# Designing a minibinder for an arsenic resistance operon repressor

The target is the arsenic resistance operon repressor from Gammaproteobacteria.

Target sequence: MSAITVFDPAMCCSSGVCGPKPDQKLSVFSADLSHLESLGHQVIRHNLAQEAAVFAANLTVRAMLEAHQNEALPIIMRDGEMVSYGAYPTREQLVAMVAGEPVEMDEAKSVTATDGCCCSGAC

Starting binder: SKKEVPLSLVQYAAEQGPEVKEIVFDALDAFKEEVLEEGEEDEDAEEVLELIKFAKILIKIILN

The two are predicted to dock like this:
């Protein structure tokens, strides 16, 4: 059993799906989180527009938002440690995160897989 | 407490929208000056100043 915490960007609703044209990636991600819950993992989501205090209380989240602003979000944590940022992981990536395996993100950097010399691809 | 002021201003800006962005930034700056005048003797002052800085970042992210 692991706890996955998701820090979502500002949204008009707490479910992460709103408006007349819902984002398919957000719907798929919500279903994938429900899959993790069915496996016995705890999933917690925080919405920046409604829970800014929770974001401010987490020093890692503060540092990421100071460095990357909205490009840092979403931030995904496992048991309080950041495992990815800047993109919504796929279901396979979420399963790897809860298993403690390295996660590779094509669109964003994984903390566990970074080479460490670049910020935002400026190298 | 003083830590709640910056976060309350973020929540207010999120609720009202971009029209109040300048008003909220001015309020954060005024509060920052107040904390600086009082907080040189207060260990929490550094944390409050960091929260003020972070609050401005959050408002920019939330409002665009």

All structures and binding outcomes here are computed predictions, and none has been measured.

## Step 1: p.Glu50Asp + p.Leu58Met + p.Ile62Phe

On binder helix 3, Glu50 lies near the target's like-charged Glu66, Leu58 touches target Leu48, and Ile62 touches target Ala10 and Leu48. Do these changes impair predicted binding?

Yes, so the starting design remains the template. Met58 adds target Ala52 and Phe62 adds target Ala49, while Asp50 only grazes target Arg62. These contacts do not explain the loss.

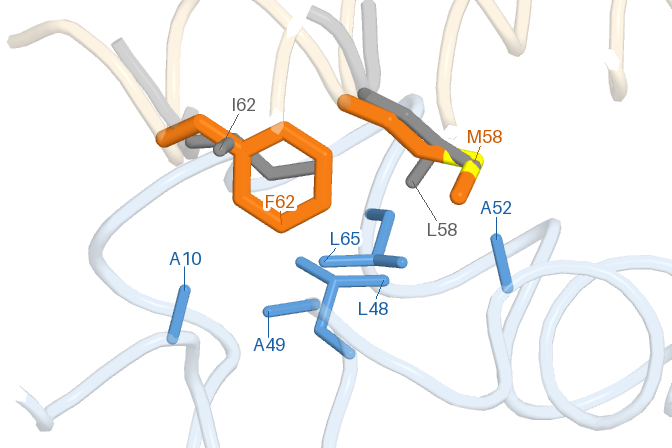
Changes p.Ile62Phe + p.Leu58Met (old side chains gray, new orange), with target Ala10, Leu48, Ala49 and Ala52 (blue). Dashes in these pictures mark polar contacts in a single prediction; the description keeps to bonds found in a majority of the models.

## Step 2: p.Gln11Asn + p.Leu51Asn + p.Ile57Leu

Binder Gln11, on helix 1, brushes target Ala49 and Gln50. On helix 3, Leu51 grazes target Ala56 and Arg62, and Ile57 rests against target Glu66. Are these changes likely to strengthen binding?

Yes, likely, and this becomes the template. Asn11 meets target Gln50 and hydrogen-bonds to the target's Ala52 backbone. Asn51 and the binder's Glu50 backbone both hydrogen-bond to target Arg62. Leu57 adds target Leu65, while binder Ile61 loses target Leu48 and Leu65. Replacing glancing contacts with hydrogen bonds probably helps, though no single change can be credited.

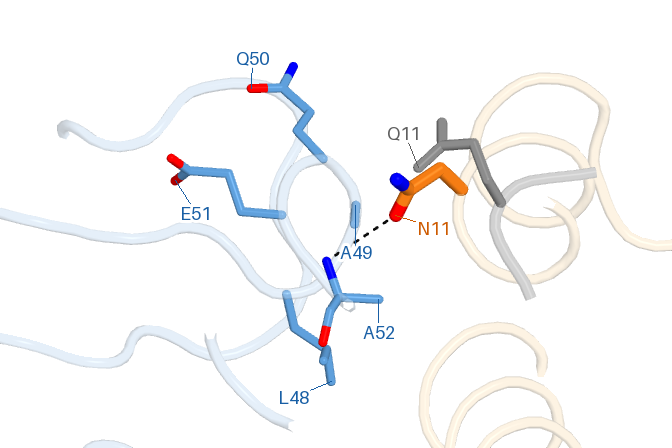
Change p.Gln11Asn, with target Ala49, Gln50 and Ala52.

## Step 3: p.Val10Met + p.Asn51Gln + p.Ile61Val

Binder Val10 touches target Ala52, Asn51 bonds to target Arg62, and Ile61 lies against target Gln69 and Asn70. Which is predicted to bind more strongly, variant or template?

The template, by far. The variant cannot be placed reliably, so its contacts are unknown. Longer side chains at 10 and 51 may fit poorly, or the smaller valine may leave a gap.

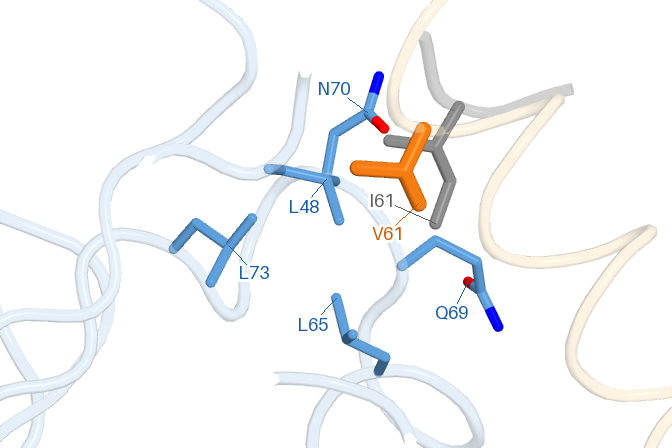
Change p.Ile61Val, with target Leu65, Gln69 and Asn70.

## Step 4: p.Val10Met + p.Phe54Tyr + p.Leu57Phe

Binder Val10 meets target Ala52; Phe54 covers target Ala56, Arg62 and Leu65; and Leu57 touches target Leu65 and Glu66. Does enlarging all three impair predicted binding?

Yes, severely, and the template stays. No dependable complex emerges. Crowding is plausible, and Met10, shared with step 3, is a suspect, though never tested alone.

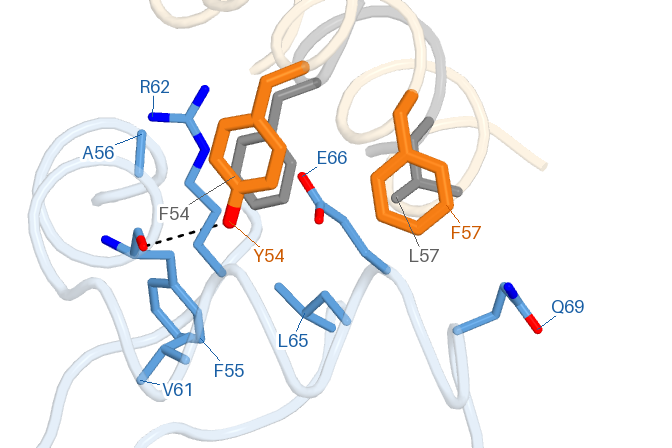
Changes p.Phe54Tyr + p.Leu57Phe, with target Ala56, Arg62, Leu65 and Glu66.

## Step 5: p.Phe54Leu + p.Leu57Ile + p.Leu58Phe

Binder Phe54 and Leu57 share target Leu65, while Leu58 touches target Leu48. Is rearranging these hydrophobic side chains likely to strengthen binding?

No, it probably weakens it, and the changes are dropped. Phe58 adds target Ala52, Phe55, Ala56 and Leu65, but Leu54 and Ile57 both leave that leucine. The hydrogen bonds from binder positions 11, 50 and 51 disappear, which may outweigh the extra packing.

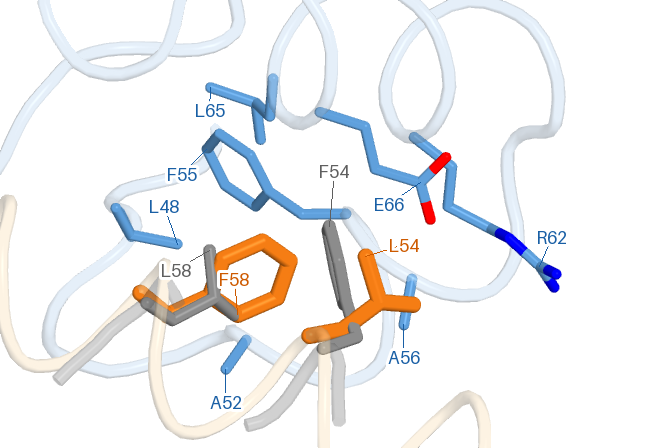
Changes p.Phe54Leu + p.Leu58Phe, with target Leu48, Phe55, Arg62 and Leu65.

## Step 6: p.Glu50Asp + p.Phe54Arg + p.Leu57Pro

The binder's Glu50 backbone bonds to target Arg62, Phe54 lies against that arginine, and Leu57 touches target Leu65 and Glu66. Which should bind more strongly, variant or template?

The template appears far stronger. The variant has no trustworthy placement. Proline may disrupt helix 3, and Arg54 would bring positive charge close to target Arg62.

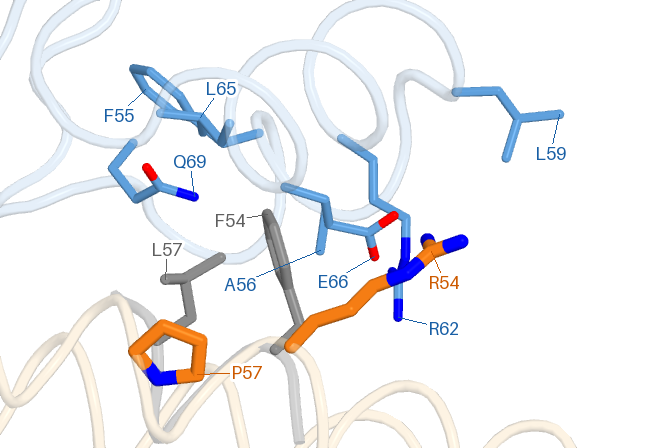
Changes p.Phe54Arg + p.Leu57Pro, overlaid on the template's pose, with target Arg62, Leu65 and Glu66.

## Step 7: p.Lys32Arg + p.Val48Ile + p.Leu63Phe

Binder Lys32 on helix 2, and Val48 and Leu63 on helix 3, make no lasting target contact. Does changing them impair predicted binding?

Not at all; it is enhanced, and this becomes the template. The new residues also lack lasting contact, so the interface offers no explanation. Better packing within the binder is one possibility.

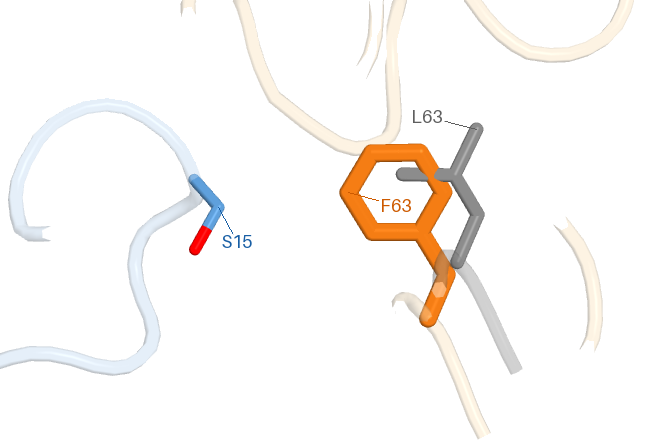
Change p.Leu63Phe, with target Ser15.

## Step 8: p.Leu7Phe + p.Ile52Thr + p.Ile59Val

Binder Leu7, on helix 1, covers target Ala52, Ala53 and Ala56, while binder Ile52 and Ile59 lie off the interface. Are these changes likely to strengthen binding?

No, they probably weaken it, and the template stays. Phe7 covers the same alanines, and binder Leu58 gains target Ala52. The ring finds no new partner, while trimming the isoleucines may loosen the binder's fold.

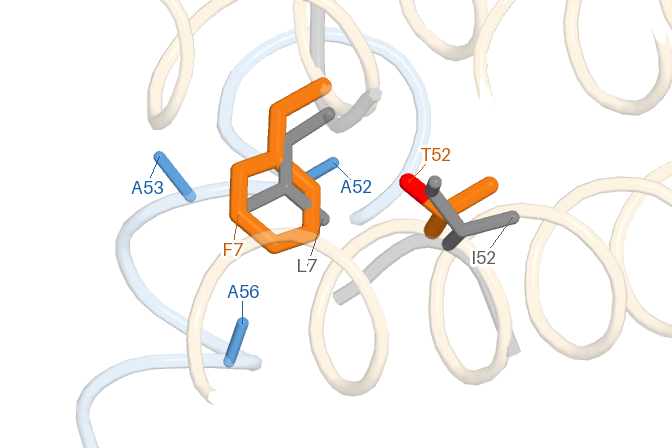
Changes p.Leu7Phe + p.Ile52Thr, with target Ala52, Ala53 and Ala56.

## Step 9: p.Asn11Ser + p.Phe25Lys + p.Arg32Met

Binder Asn11 now hydrogen-bonds to the target backbone at Gln50 and Ala52. Phe25 and Arg32, on binder helix 2, have no regular target partner. Which is expected to bind more strongly, variant or template?

The template is. Ser11 only skims target residues Ala49 through Ala52, probably being too short to keep those bonds. Losing hydrophobic Phe25 could also unsettle the binder.

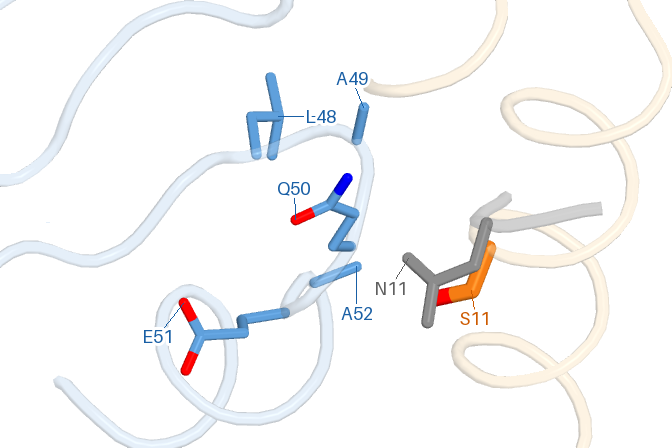
Change p.Asn11Ser, with target Gln50, Glu51 and Ala52.

## Step 10: p.Gln16Asn + p.Glu50Trp + p.Leu57Tyr

Binder Gln16 lies off the interface, Glu50 bonds through its backbone to target Arg62, and Leu57 touches target Leu65 and Glu66. Do these changes impair predicted binding?

Yes, greatly, so they are dropped. Asn16 stays unengaged, Trp50 rests on target Arg62 and Glu66, and Tyr57 hydrogen-bonds to the target backbone at Leu65 and Gln69. However, binder positions 50 and 51 stop bonding to target Arg62, perhaps because the bulky rings disturb the fit.

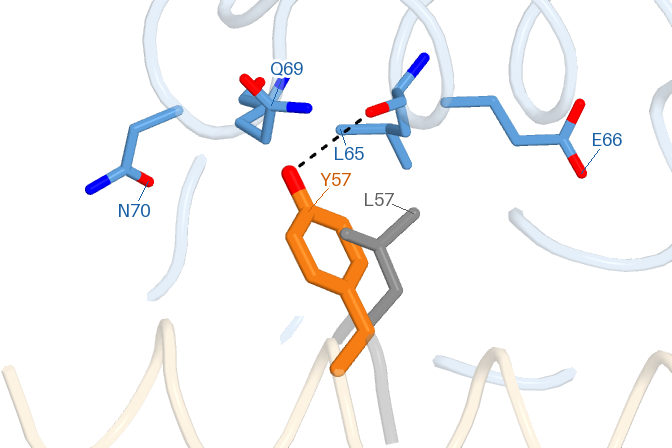
Change p.Leu57Tyr, with target Leu65, Glu66 and Gln69.

## Step 11: p.Leu7Val + p.Gly17Pro + p.Ile61Gln

Binder Leu7 covers the target's alanine patch, Gly17 sits in a loop off the interface, and Ile61 touches target Leu65, Gln69 and Asn70. Are these changes likely to strengthen binding?

No, they probably weaken it sharply, and the template stays. Val7 misses target Ala56, and Gln61 loses target Leu65 despite bonding through its backbone to target Asn70. Binder Asn11 loses target Gln50, and Ile62 shifts from target Ala10 to Gln69 and Asn70. Reduced hydrophobic cover may be responsible, or Pro17, still unengaged, may strain the loop.

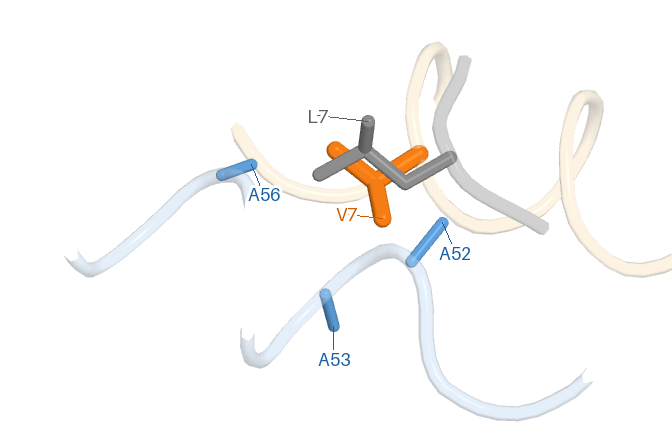
Change p.Leu7Val, with target Ala52, Ala53 and Ala56.

## Step 12: p.Glu34Arg + p.Glu37Arg + p.Glu50Asp

Glu34 and Glu37, on binder helix 2, lack stable target contacts, while the binder's Glu50 backbone bonds to target Arg62. Which should bind more strongly, variant or template?

The variant is predicted to be stronger and becomes the template. Asp50 keeps the backbone bond and neither new arginine engages the target, so contacts do not explain the gain. Reducing the binder's negative charge might ease repulsion from this acidic target.

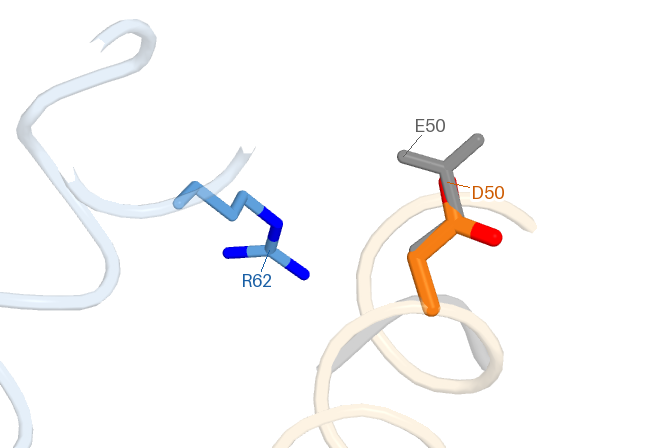
Change p.Glu50Asp, with target Arg62.

## Step 13: p.Asn11Glu + p.Ile23Glu + p.Leu57Ile

Binder Asn11 bonds to the target backbone at Gln50 and Ala52, Ile23 lies off the interface on helix 2, and Leu57 touches target Glu66. Do these changes impair predicted binding?

Yes, severely, and they are dropped. Glu11 bonds to the target backbone at Ala52 and Ala53, Ile57 keeps target Glu66, and binder Leu7 loses target Ala52. The added negative charge may repel the target, or Glu23 may destabilize the binder.

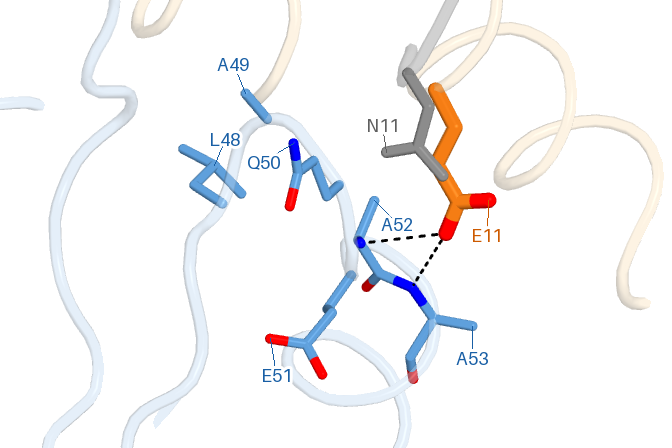
Change p.Asn11Glu, with target Gln50, Glu51, Ala52 and Ala53.

## Step 14: p.Leu7Trp + p.Asn11Phe + p.Leu58Tyr

Binder Leu7 covers the target's alanine patch, Asn11 bonds to the target backbone, and Leu58 meets target Leu48. Are aromatic replacements likely to strengthen binding?

No, they probably weaken it greatly, and the template stays. No reliable bound arrangement is found. Phenylalanine cannot make asparagine's side-chain hydrogen bonds, and three large side chains may overcrowd the surface.

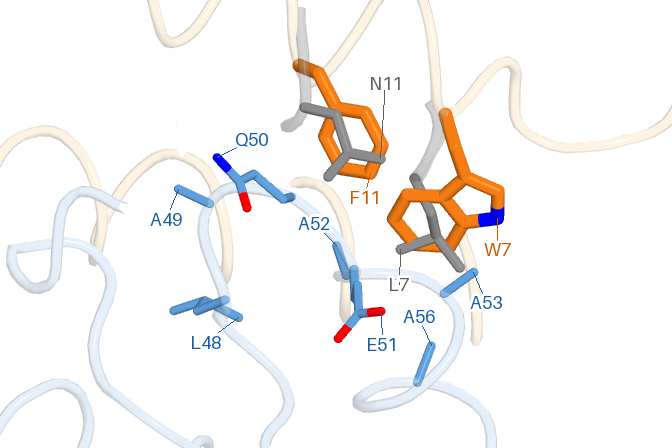
Changes p.Asn11Phe + p.Leu7Trp, with target Gln50, Ala52, Ala53 and Ala56.

## Step 15: p.Phe54Ile + p.Leu58Phe + p.Ile62Thr

Binder Phe54 spans target Ala56, Arg62, Leu65 and Glu66. Binder Leu58 and Ile62 share target Leu48, and Ile62 also touches target Ala10. Which is predicted to bind more strongly, variant or template?

The template, by a wide margin. Phe58 spreads as in step 5, but Ile54 loses target Ala56 and Leu65, and Thr62 loses target Leu48. At target Arg62, a salt bridge from binder Asp50 replaces the earlier hydrogen bonds. The new contacts apparently cannot repay these losses.

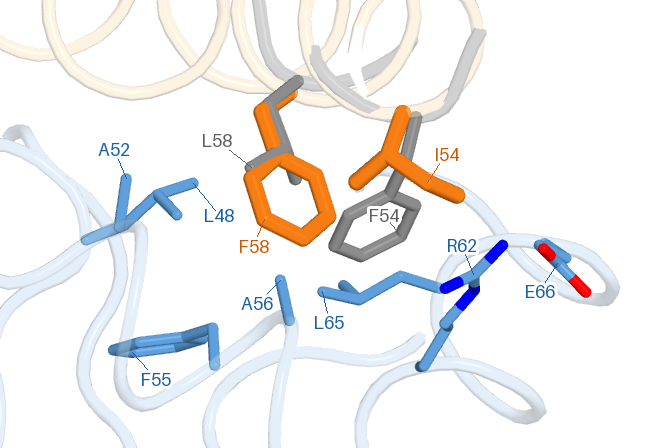
Changes p.Leu58Phe + p.Phe54Ile, with target Leu48, Ala56, Arg62 and Leu65.

## Step 16: p.Leu7Glu + p.Asp26Lys + p.Leu49Ala

Binder Leu7 rests on target Ala52, Ala53 and Ala56, while binder Asp26 and Leu49 make no persistent target contact. Do these changes impair predicted binding?

Yes, greatly, and the template stays. Glu7 touches the same alanines, Lys26 and Ala49 of the binder remain unengaged, and Asp50 loses its backbone bond to target Arg62. A charge against nonpolar methyl groups is probably costly, although the other changes may contribute.

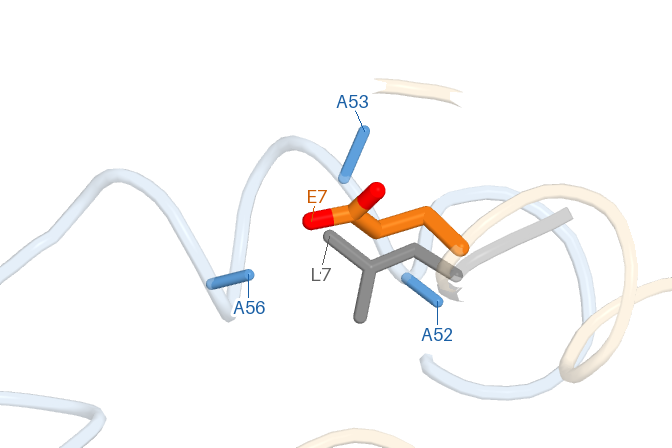
Change p.Leu7Glu, with target Ala52, Ala53 and Ala56.

## The final design and what the target favors

The best design carries the changes from steps 2, 7 and 12. Its interface is modelled with confidence, and it is predicted to bind far better than the starting binder.

Final binder: SKKEVPLSLVNYAAEQGPEVKEIVFDALDAFRERVLREGEEDEDAEEILDNIKFAKLLIKIIFN

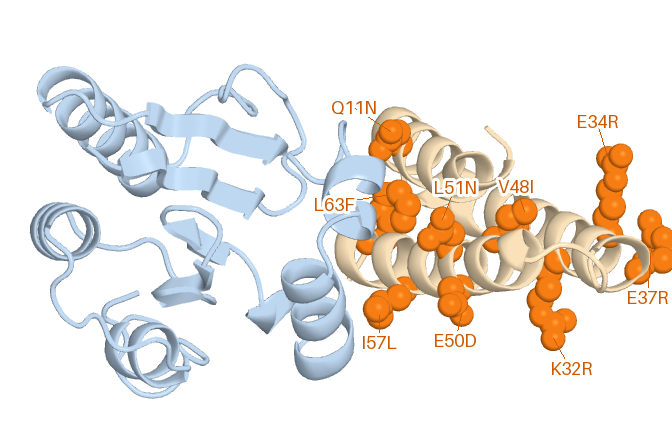
The final complex, with the target pale blue, the binder pale orange and side chains that differ from the start as orange spheres.

On binder helix 1, the predictions favor modest nonpolar side chains against the target's alanines: Leu7, Val10 and Ala14, the last touching target Ala49. Beside them, neutral Asn11 hydrogen-bonds to the target backbone.

On binder helix 3, they favor hydrogen bonds to target Arg62 from Asn51 and the backbone of position 50. Aromatic Phe54 and aliphatic Leu57, Leu58, Ile61 and Ile62 then cover the surface around target Leu48, Leu65 and Glu66.

Because the changes come in groups, individual blame is uncertain. Still, the predictions disfavor variants that enlarge, shrink or charge binder Leu7, replace Asn11 or Phe54, put rings at 57 or 58, or make 61 or 62 polar. Extra contacts bring no predicted gain when the hydrogen bonds to target Arg62 are lost.